# Shaping a nanobody against a GntR-type protein

The target is an HTH gntR-type domain-containing protein from Micrococcales.

Target sequence: MTQTVQRGESLGAQVARVLRQRIVRGELAAGSRITEEALAEEFSVSRGPIRDALVQLSFEKLVEVQRPRGVYIVGLAPDDVDQLYSLRGALEQLALARAMRVEDDDRWAPMAAAVERMGAAADAGDHAAFVAADLEFHSQIYVLADHARLEGAWHQYLPTFAALLEVTINHDEDLHESSGDHVTLMRVMREGTPEAAAEVLAAHLDGARARMLSEISGRG

Starting nanobody, numbered sequentially along the chain: EVQLLESGGGEVQPGGSLRLSCAASGFTLGRYHMSWYRQAPGKQREWVSVIQSSGNTFYAESVKGRFTISRDNAKNTLYLQMSSLRAEDTAVYYCARDYISKGGGLSASWGQGTLVTVKP

In silico complex, binder last:
């Protein structure tokens, strides 16, 4: 029994997270039909949390709800991945440009801590910890930007990017290269020029996009 | 132990060229992201260029198109080819291996530096 509603993730959010991961991994094929009743039985919850999850996933364009009784998997096509990363690129480049104006070293400490956690996760081979630290690093770019609407937009897409990153990171046997990429990005943000930082970020996000596209095309 | 030794500095006329070298020992250079920095008299040290372990290269805007970072993994050596040199390029140049120290600070393993002087 969960009495932690003010601190815990809701049942709907938990169901959404599991389903999102299955869809992104290709475990639920595009065009497949599932029912609210089957999902409620599988997760051992009432239909309320299931409907909440499906509303969220429909907003993210991962499913389509067709009343009265059908939910269809939309999935992720290559064009969807391109659109997600081009949108993130635009958002994060604006955030980067604003973040680089921050002179107070103490404001950068959370980003540095995230990179430290990425290194520790790489040493331990801990993919889940690495994903969490990677997302925190990128979230700190938005925090430093001092732009509430931009940070809000990032948070709307964060669960989708978490799921994408989990797919691509799980194929990486040596996380140290990825950890080092983030050290480079932070170094250039702190000590480089805005133009150089923008180029490093663009290459970083394009690499992530390409790896996700490769995952989709390699599904057999 | 990680050691980095820069060489190749000297005096050059404006518009001239120099090639800096950084011999690395104690680690396999090609497995790490390697950077060049410079520090002009009375100024803070500034980042110049990086080559990532993947081979991707990035440059500060002030040197882009004029400097080329490269490496020779067989010789465990990092290079900076500098051309079209200007008076403002006068600095001590350092090669470095960047990392995040425990406690979250940006840090680096530094070389001793090599002086480049571009005559006014």
């Amino acid at each position: 029994m969960t009495q932690t509603v003010q601190r815990g993730e809701s049942l709907g959010a938990q169901v959404a997270r599991v389903l999102r991961q299955r869809i992104v991994r290709g475990e639920l094929a595009a065009g497949s039909r599932i029912t609210e009743e089957a999902l409620a039985e599988e997760f051992s919850v009432s239909r309320g949390p299931i409907r909440d999850a499906l509303v969220q996933l429909s907003f993210e364009k991962l499913v389509e709800v067709q009343r009265p009784r059908g939910v269809y998997i939309v999935g992720l096509a290559p064009d969807d991945v391109d659109q997600l990363y081009s949108l993130r690129g635009a958002l994060e480049q604006l955030a980067l440009a604003r973040a680089m104006r921050v002179e107070d070293d103490d404001r950068w400490a959370p980003m540095a801590a995230a990179v430290e956690r990425m290194g520790a996760a790489a040493d331990a081979g801990d993919h889940a910890a690495f994903v969490a630290a990677d997302l925190e690093f990128h979230s700190q770019i938005y925090v430093l930007a001092d732009h509430a609407r931009l940070e809000g937009a990032w948070h709307q897409y964060l669960p989708t990017f978490a799921a994408l990153l989990e797919v691509t990171i799980n194929h990486d046997e040596d996380l140290h290269e990825s950890s080092g990429d983030h050290v480079t990005l932070m170094r250039v943000m702190r000590e480089g020029t805005p133009e150089a930082a923008a180029e490093v970020l663009a290459a970083h996000l394009d690499g992530a996009r390409a790896r996700m596209l490769s995952e989709i095309s390699g599904r057999g | 132990e990680v050691q980095l030794l820069e060489s190749g500095g000297g005096e050059v006329q404006p518009g001239g060229s120099l090639r800096l070298s950084c011999a690395a020992s104690g680690f396999t250079l090609g497995r790490y992201h390697m950077s060049w920095y410079r520090q002009a008299p009375g100024k803070q040290r500034e980042w110049v260029s990086v080559i990532q372990s993947s081979g991707n290269t990035f440059y500060a805007e002030s040197v882009k198109g004029r400097f080329t970072i490269s490496r020779d993994n067989a010789k465990n050596t990092l290079y900076l080819q500098m051309s079209s040199l200007r008076a403002e390029d006068t600095a001590v140049y350092y090669c470095a291996r960047d990392y995040i120290s425990k406690g979250g600070g940006l840090s680096a393993s530094w070389g001793q530096g090599t002086l480049v002087t571009v005559k006014p």

Every structure and outcome here comes from a prediction model, and none was measured.

## The CDRs along the target's Glu177 to Arg187 stretch

The first variant changes the nanobody's His33 to Leu and Lys102 to Tyr. His33, in CDR1, rests against target Gly180 and hydrogen-bonds to its backbone and to Asp181, while Lys102, in CDR3, grazes target Glu116. At a glance, the pair is predicted to hurt binding badly. No reliable bound arrangement emerges. Leucine's inability to form side-chain hydrogen bonds may matter, but either mutation could be responsible.

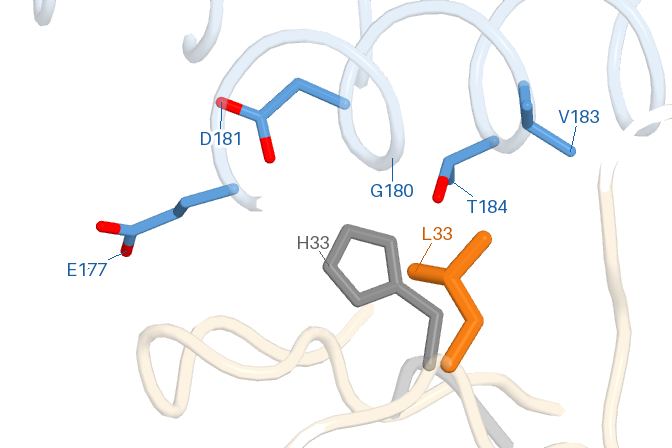
His33 to Leu, with the old side chain in gray, the new one in orange and target residues, including Gly180 and Asp181, in blue. In every panel, a dashed line is a polar contact in that particular model; the discussion ignores those that don't recur across predictions.

Next come Tyr59 to Arg and Asp98 to Thr. Tyr59, in CDR2, brushes target Ala196, and Asp98, in CDR3, forms a salt bridge with target Arg187. This variant is expected to leave the nanobody far less able to bind. The model cannot place it with confidence. Removing the negative charge opposite the arginine is a plausible cause, though the mutations are not separated.

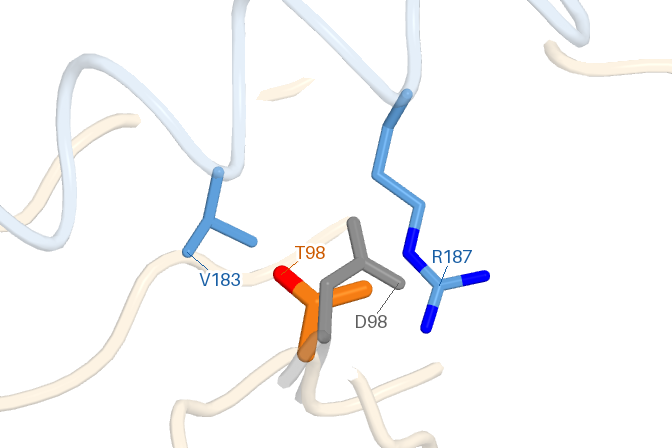
Asp98 to Thr, beside target Val183 and Arg187.

Ser53 to Thr adds a methyl group to a CDR2 residue that only just reaches target Glu177. Think of it as a predicted upgrade to binding, and the new best design so far. Thr53 hydrogen-bonds to that glutamate, while the nanobody's His33 loses its bond to the backbone of target Gly180. The branched side chain may hold its hydroxyl in a more useful orientation.

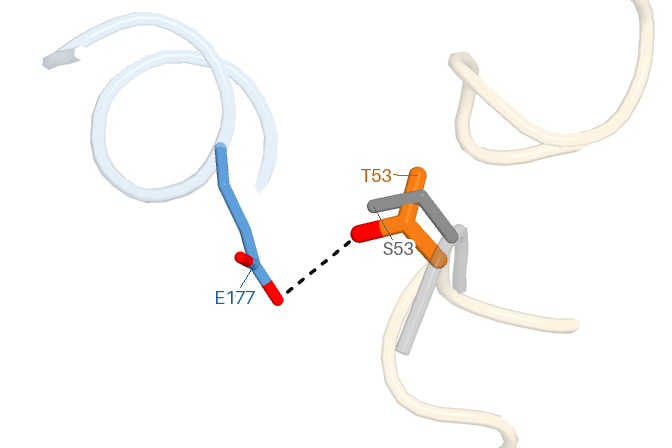
Ser53 to Thr, beside target Glu177.

With Thr53 in place, a variant combines Val50 to Tyr and Ser101 to Ala. Val50, in CDR2, sits against target Thr184, and Ser101, in CDR3, skims target Glu116. Against the target, this form is predicted to perform far worse than the best design so far. It yields no dependable complex. A tyrosine ring may not fit where valine does, although the alanine could contribute too.

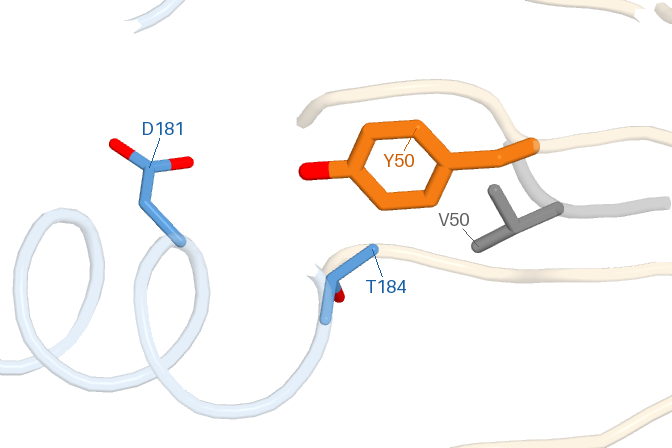
Val50 to Tyr, near target Asp181 and Thr184.

His33 to Tyr enlarges a ring that lies against target Gly180 and Asp181 and hydrogen-bonds to the latter. The short version: much worse predicted binding. The nanobody's position becomes uncertain. Glycine leaves a shallow spot on a helix, and tyrosine is probably too long and rigid to settle there.

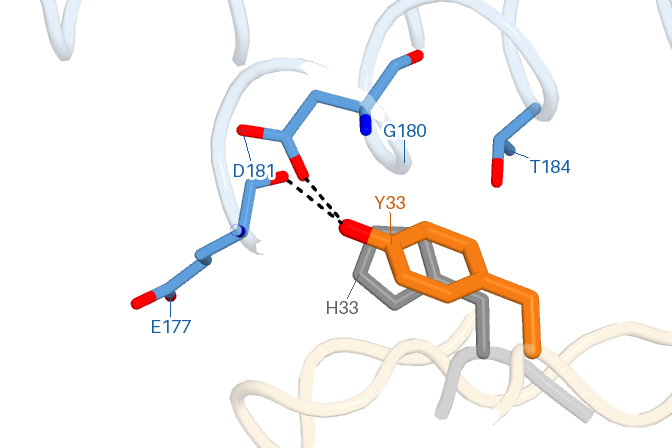
His33 to Tyr, facing target Gly180 and Asp181.

## The CDR3 loop

Gly105 to Tyr puts a large ring at a CDR3 position that has no lasting contact with the target. On a quick pass, it seems to help binding in the model, and it joins Thr53 in the best design so far. Tyr105 makes no consistent contact either, so the contacts do not explain the gain.

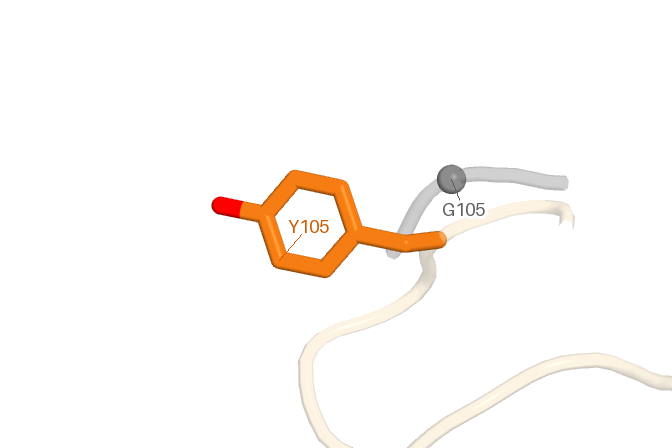
Gly105 to Tyr, with no target residue close enough to draw.

Ile100 to Trp enlarges the CDR3 side chain that nestles against target Val115 and Glu116. The variant is expected to be far less able to bind. The nanobody shifts, with Trp100 lying against target Glu116, Gly119 and Ala120. Its Asp98 and Tyr99 pick up target Thr184 and His176, respectively, but its Gly103 and Gly104 lose their backbone hydrogen bonds to target Glu116. The bulky ring appears to push the loop out of place.

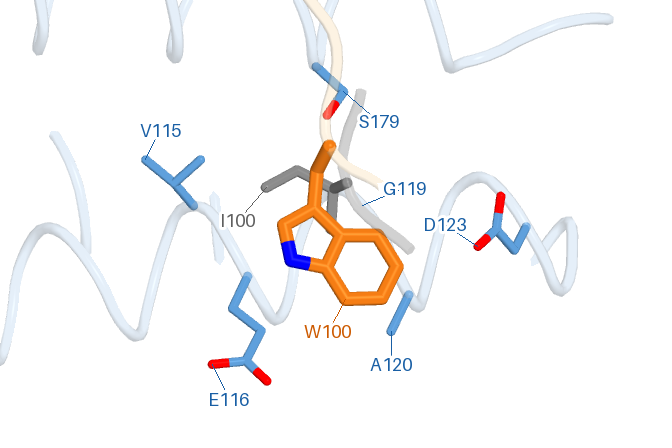
Ile100 to Trp near target Glu116, Gly119 and Ala120, with the old binder laid onto the new pose.

## Around target Gly180 and Asp181

His33 to Gln arrives together with Ser107 to Thr. His33 still touches target Gly180 and hydrogen-bonds to Asp181, while the backbone of Ser107, in CDR3, bonds to target Arg187. Count the pair as a computed upgrade to binding, with both mutations carried forward. Gln33 keeps the glycine contact without the bonds to the aspartate, and Thr107 keeps the backbone bond. Elsewhere, the nanobody's Ile100 gains target Ala112, and its Thr53 loses the bond to target Glu177. A better overall fit may outweigh the lost hydrogen bonds, but neither mutation can claim the credit alone.

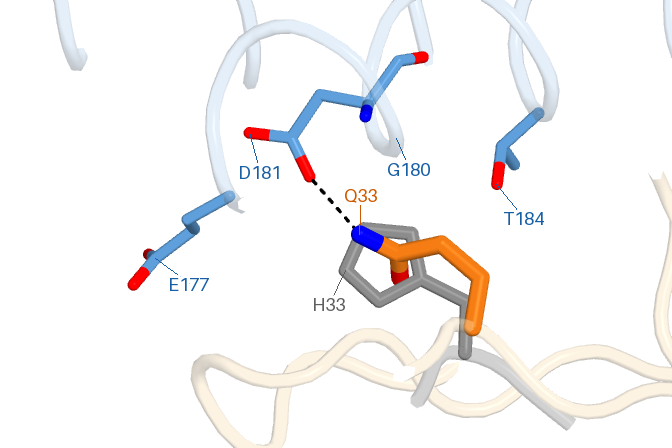
His33 to Gln, facing target Gly180 and Asp181.

Gln33 to Tyr replaces the flexible amide now resting on target Gly180. In the model, this form performs far worse than the best design so far. No trustworthy placement is found, as with the earlier tyrosine here, which strengthens the inference that space is tight.

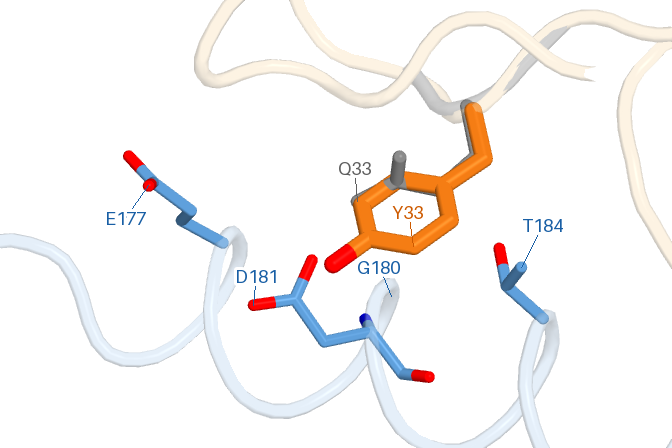
Gln33 to Tyr near target Gly180 and Asp181, with the variant laid onto the earlier design's pose.

Ser54 to Arg brings a positive charge to a CDR2 position in faint contact with target Glu177. In short, predicted binding is about the same, and Ser54 stays. Arg54 forms salt bridges with target Glu177 and Asp181, but also approaches target Arg211. That repulsion, plus the cost of pinning down a long side chain, may cancel the benefit.

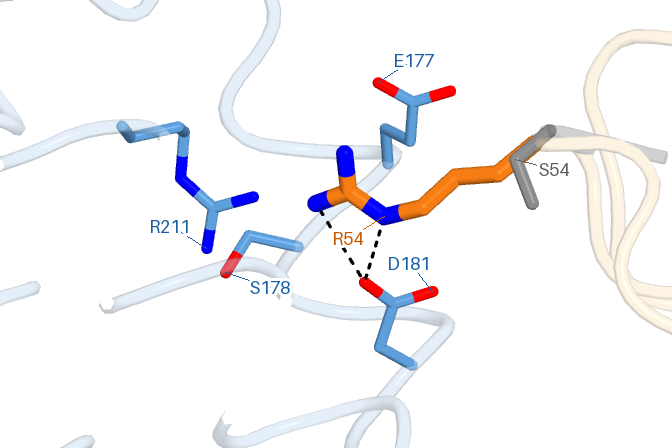
Ser54 to Arg, among target Glu177, Asp181 and Arg211.

## Across target Glu116, Asp181 and Arg187

Ile100 to Val trims a carbon from the side chain touching target Ala112, Val115 and Glu116. At first look, the mutation seems neutral for predicted binding, and isoleucine is retained. Val100 gives up the alanine but still meets the other residues, suggesting that a smaller branched hydrophobic side chain is enough.

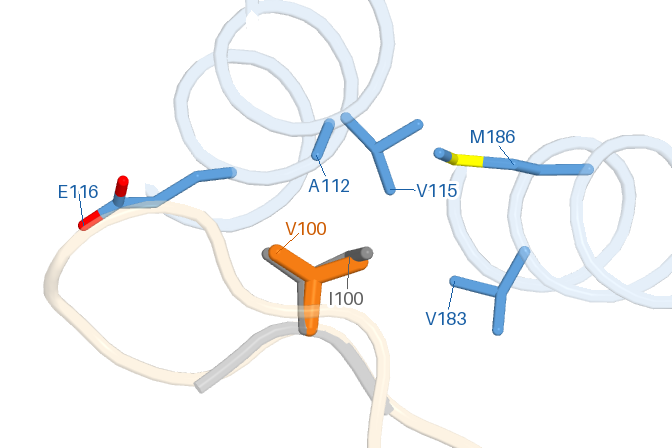
Ile100 to Val, beside target Ala112, Val115 and Glu116.

Asp98 to Tyr and Thr107 to Glu both alter partners of target Arg187, which Asp98 holds by a salt bridge and Thr107 through its backbone. The variant is predicted to leave the nanobody much less able to bind. Tyr98 lies against target Val183, Thr184 and Arg187, and Glu107 keeps the backbone bond. The salt bridge is gone, however, and the nanobody's framework Tyr37 lets go of the arginine. New hydrogen bonds from its Gln33 apparently cannot compensate, though the blame cannot be divided between the mutations.

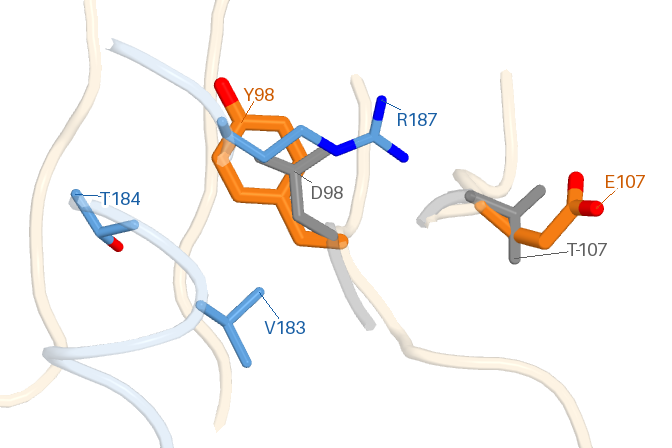
Asp98 to Tyr and Thr107 to Glu, with target Val183, Thr184 and Arg187.

Gly103 to Tyr changes a CDR3 residue whose backbone hydrogen-bonds to target Glu116. Think of this as a large downgrade to modelled binding. Tyr103 finds no stable contact, and neighboring Gly104 also loses its bond to the glutamate. Glycine allows backbone angles that other residues resist, and the loop may need that freedom here.

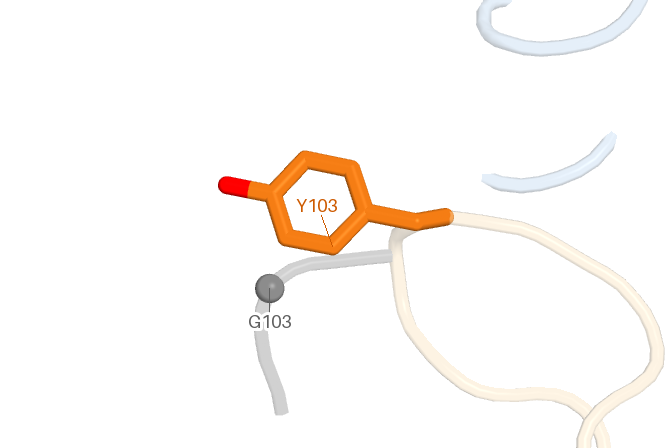
Gly103 to Tyr, with the old binder laid onto the new pose and no target residue near enough to draw.

Gln52 to Tyr swaps out a CDR2 amide that hydrogen-bonds to target Asp181. Against the target, this form is computed to fare far worse than the best design so far. The model settles on no convincing complex. The ring probably crowds the helix or cannot reproduce the geometry of glutamine's bond.

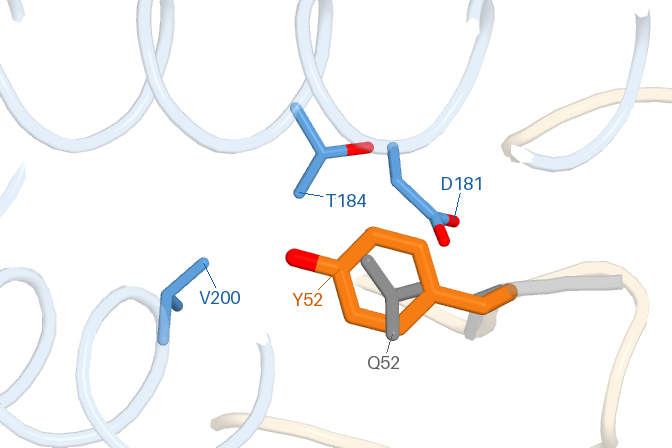
Gln52 to Tyr near target Asp181, Thr184 and Val200, with the variant laid onto the earlier design's pose.

Asp98 to Glu keeps the charge that pairs with target Arg187 but extends it by a carbon. The short version: worse predicted binding. The salt bridge survives, and the nanobody's Gln33 even gains a hydrogen bond to target Thr184, so the contacts do not account for the decline. The shorter aspartate may simply reach its partner with less strain.

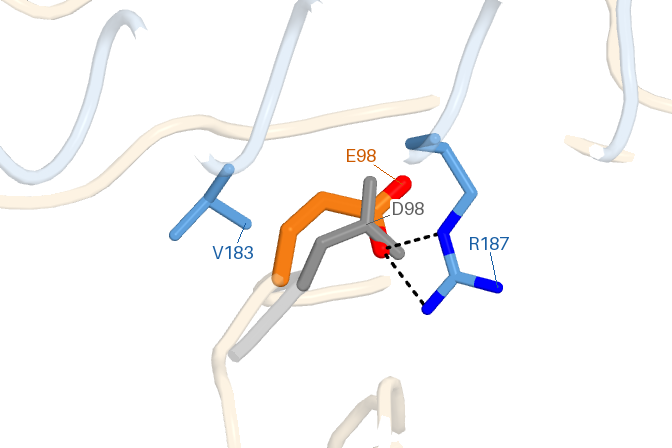
Asp98 to Glu, beside target Val183 and Arg187.

Lys102 to Arg exchanges one positive side chain for another where CDR3 grazes target Glu116. A quick read of the prediction shows essentially no change in binding, so lysine stays. Arg102 makes the same glancing contact, which suggests that neither side chain does much at the interface.

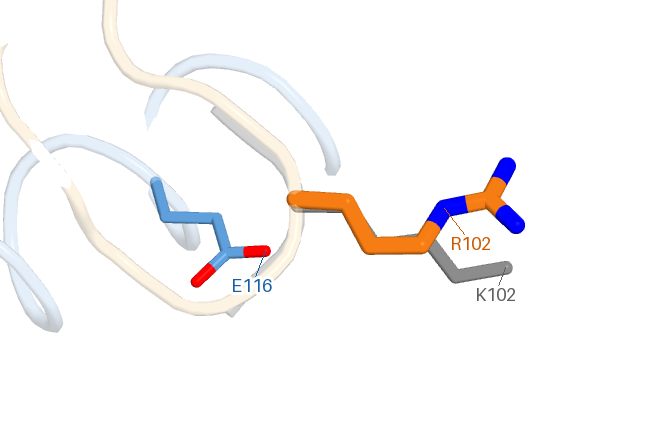
Lys102 to Arg, near target Glu116.

Ile100 to Arg places a long, charged side chain where isoleucine meets target Ala112, Val115 and Glu116. This variant is expected to be far less able to bind. Arg100 reaches instead to target Gly119 and forms a salt bridge with Asp123, while the nanobody's Tyr37 and Leu106 lose their packing against target Arg187 and Arg190, respectively. The new charge pair seems a poor trade for a compact hydrophobic fit.

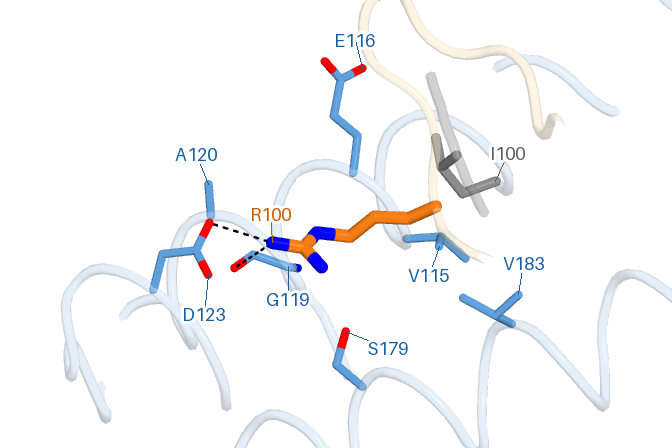
Ile100 to Arg, with target Val115, Glu116, Gly119 and Asp123.

## The whole interface

The best design overall carries His33 to Gln, Ser53 to Thr, Gly105 to Tyr and Ser107 to Thr. It is predicted to bind far better than the starting nanobody, with a confidently modelled interface.

Final sequence: EVQLLESGGGEVQPGGSLRLSCAASGFTLGRYQMSWYRQAPGKQREWVSVIQTSGNTFYAESVKGRFTISRDNAKNTLYLQMSSLRAEDTAVYYCARDYISKGGYLTASWGQGTLVTVKP

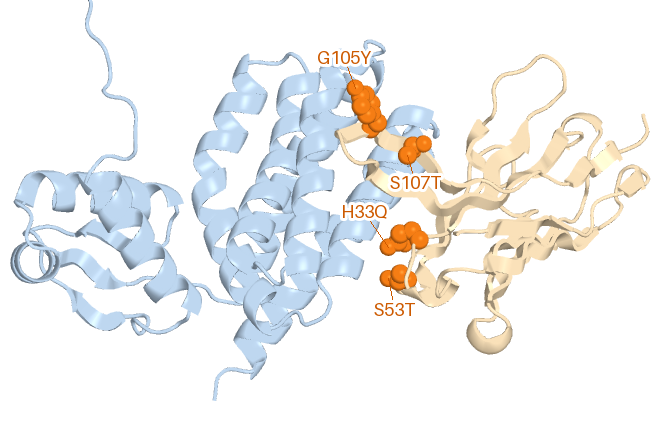
The final complex, with the target in pale blue, the binder in pale orange and side chains that differ from the start as orange spheres.

The predictions favor a binder that surrounds target Arg187, using a short acidic side chain at 98, tyrosine at 37, leucine at 106 and the backbone at 107. Facing target Val115 and Glu116, they favor isoleucine or valine at binder position 100 and glycine at 103, whose backbone bonds to the glutamate alongside that of Gly104.

Opposite target Gly180, Asp181 and Thr184, modestly sized binder residues do best: glutamine or histidine at 33, glutamine at 52 and valine at 50. Threonine at 53 and tyrosine at 105 each help, although neither holds a steady contact in the final complex. The binder's Trp47 and Phe58 add aromatic packing, and its Lys64 pairs with target Glu199, but these positions are untested.

The predictions argue against tyrosine at binder positions 33, 52 and 103, tryptophan or arginine at 100, and even a conservative replacement of Asp98. An added salt bridge is no guarantee of a gain, and this target appears to reward side chains that fit the available space while leaving the contacts around its Arg187 and Glu116 intact.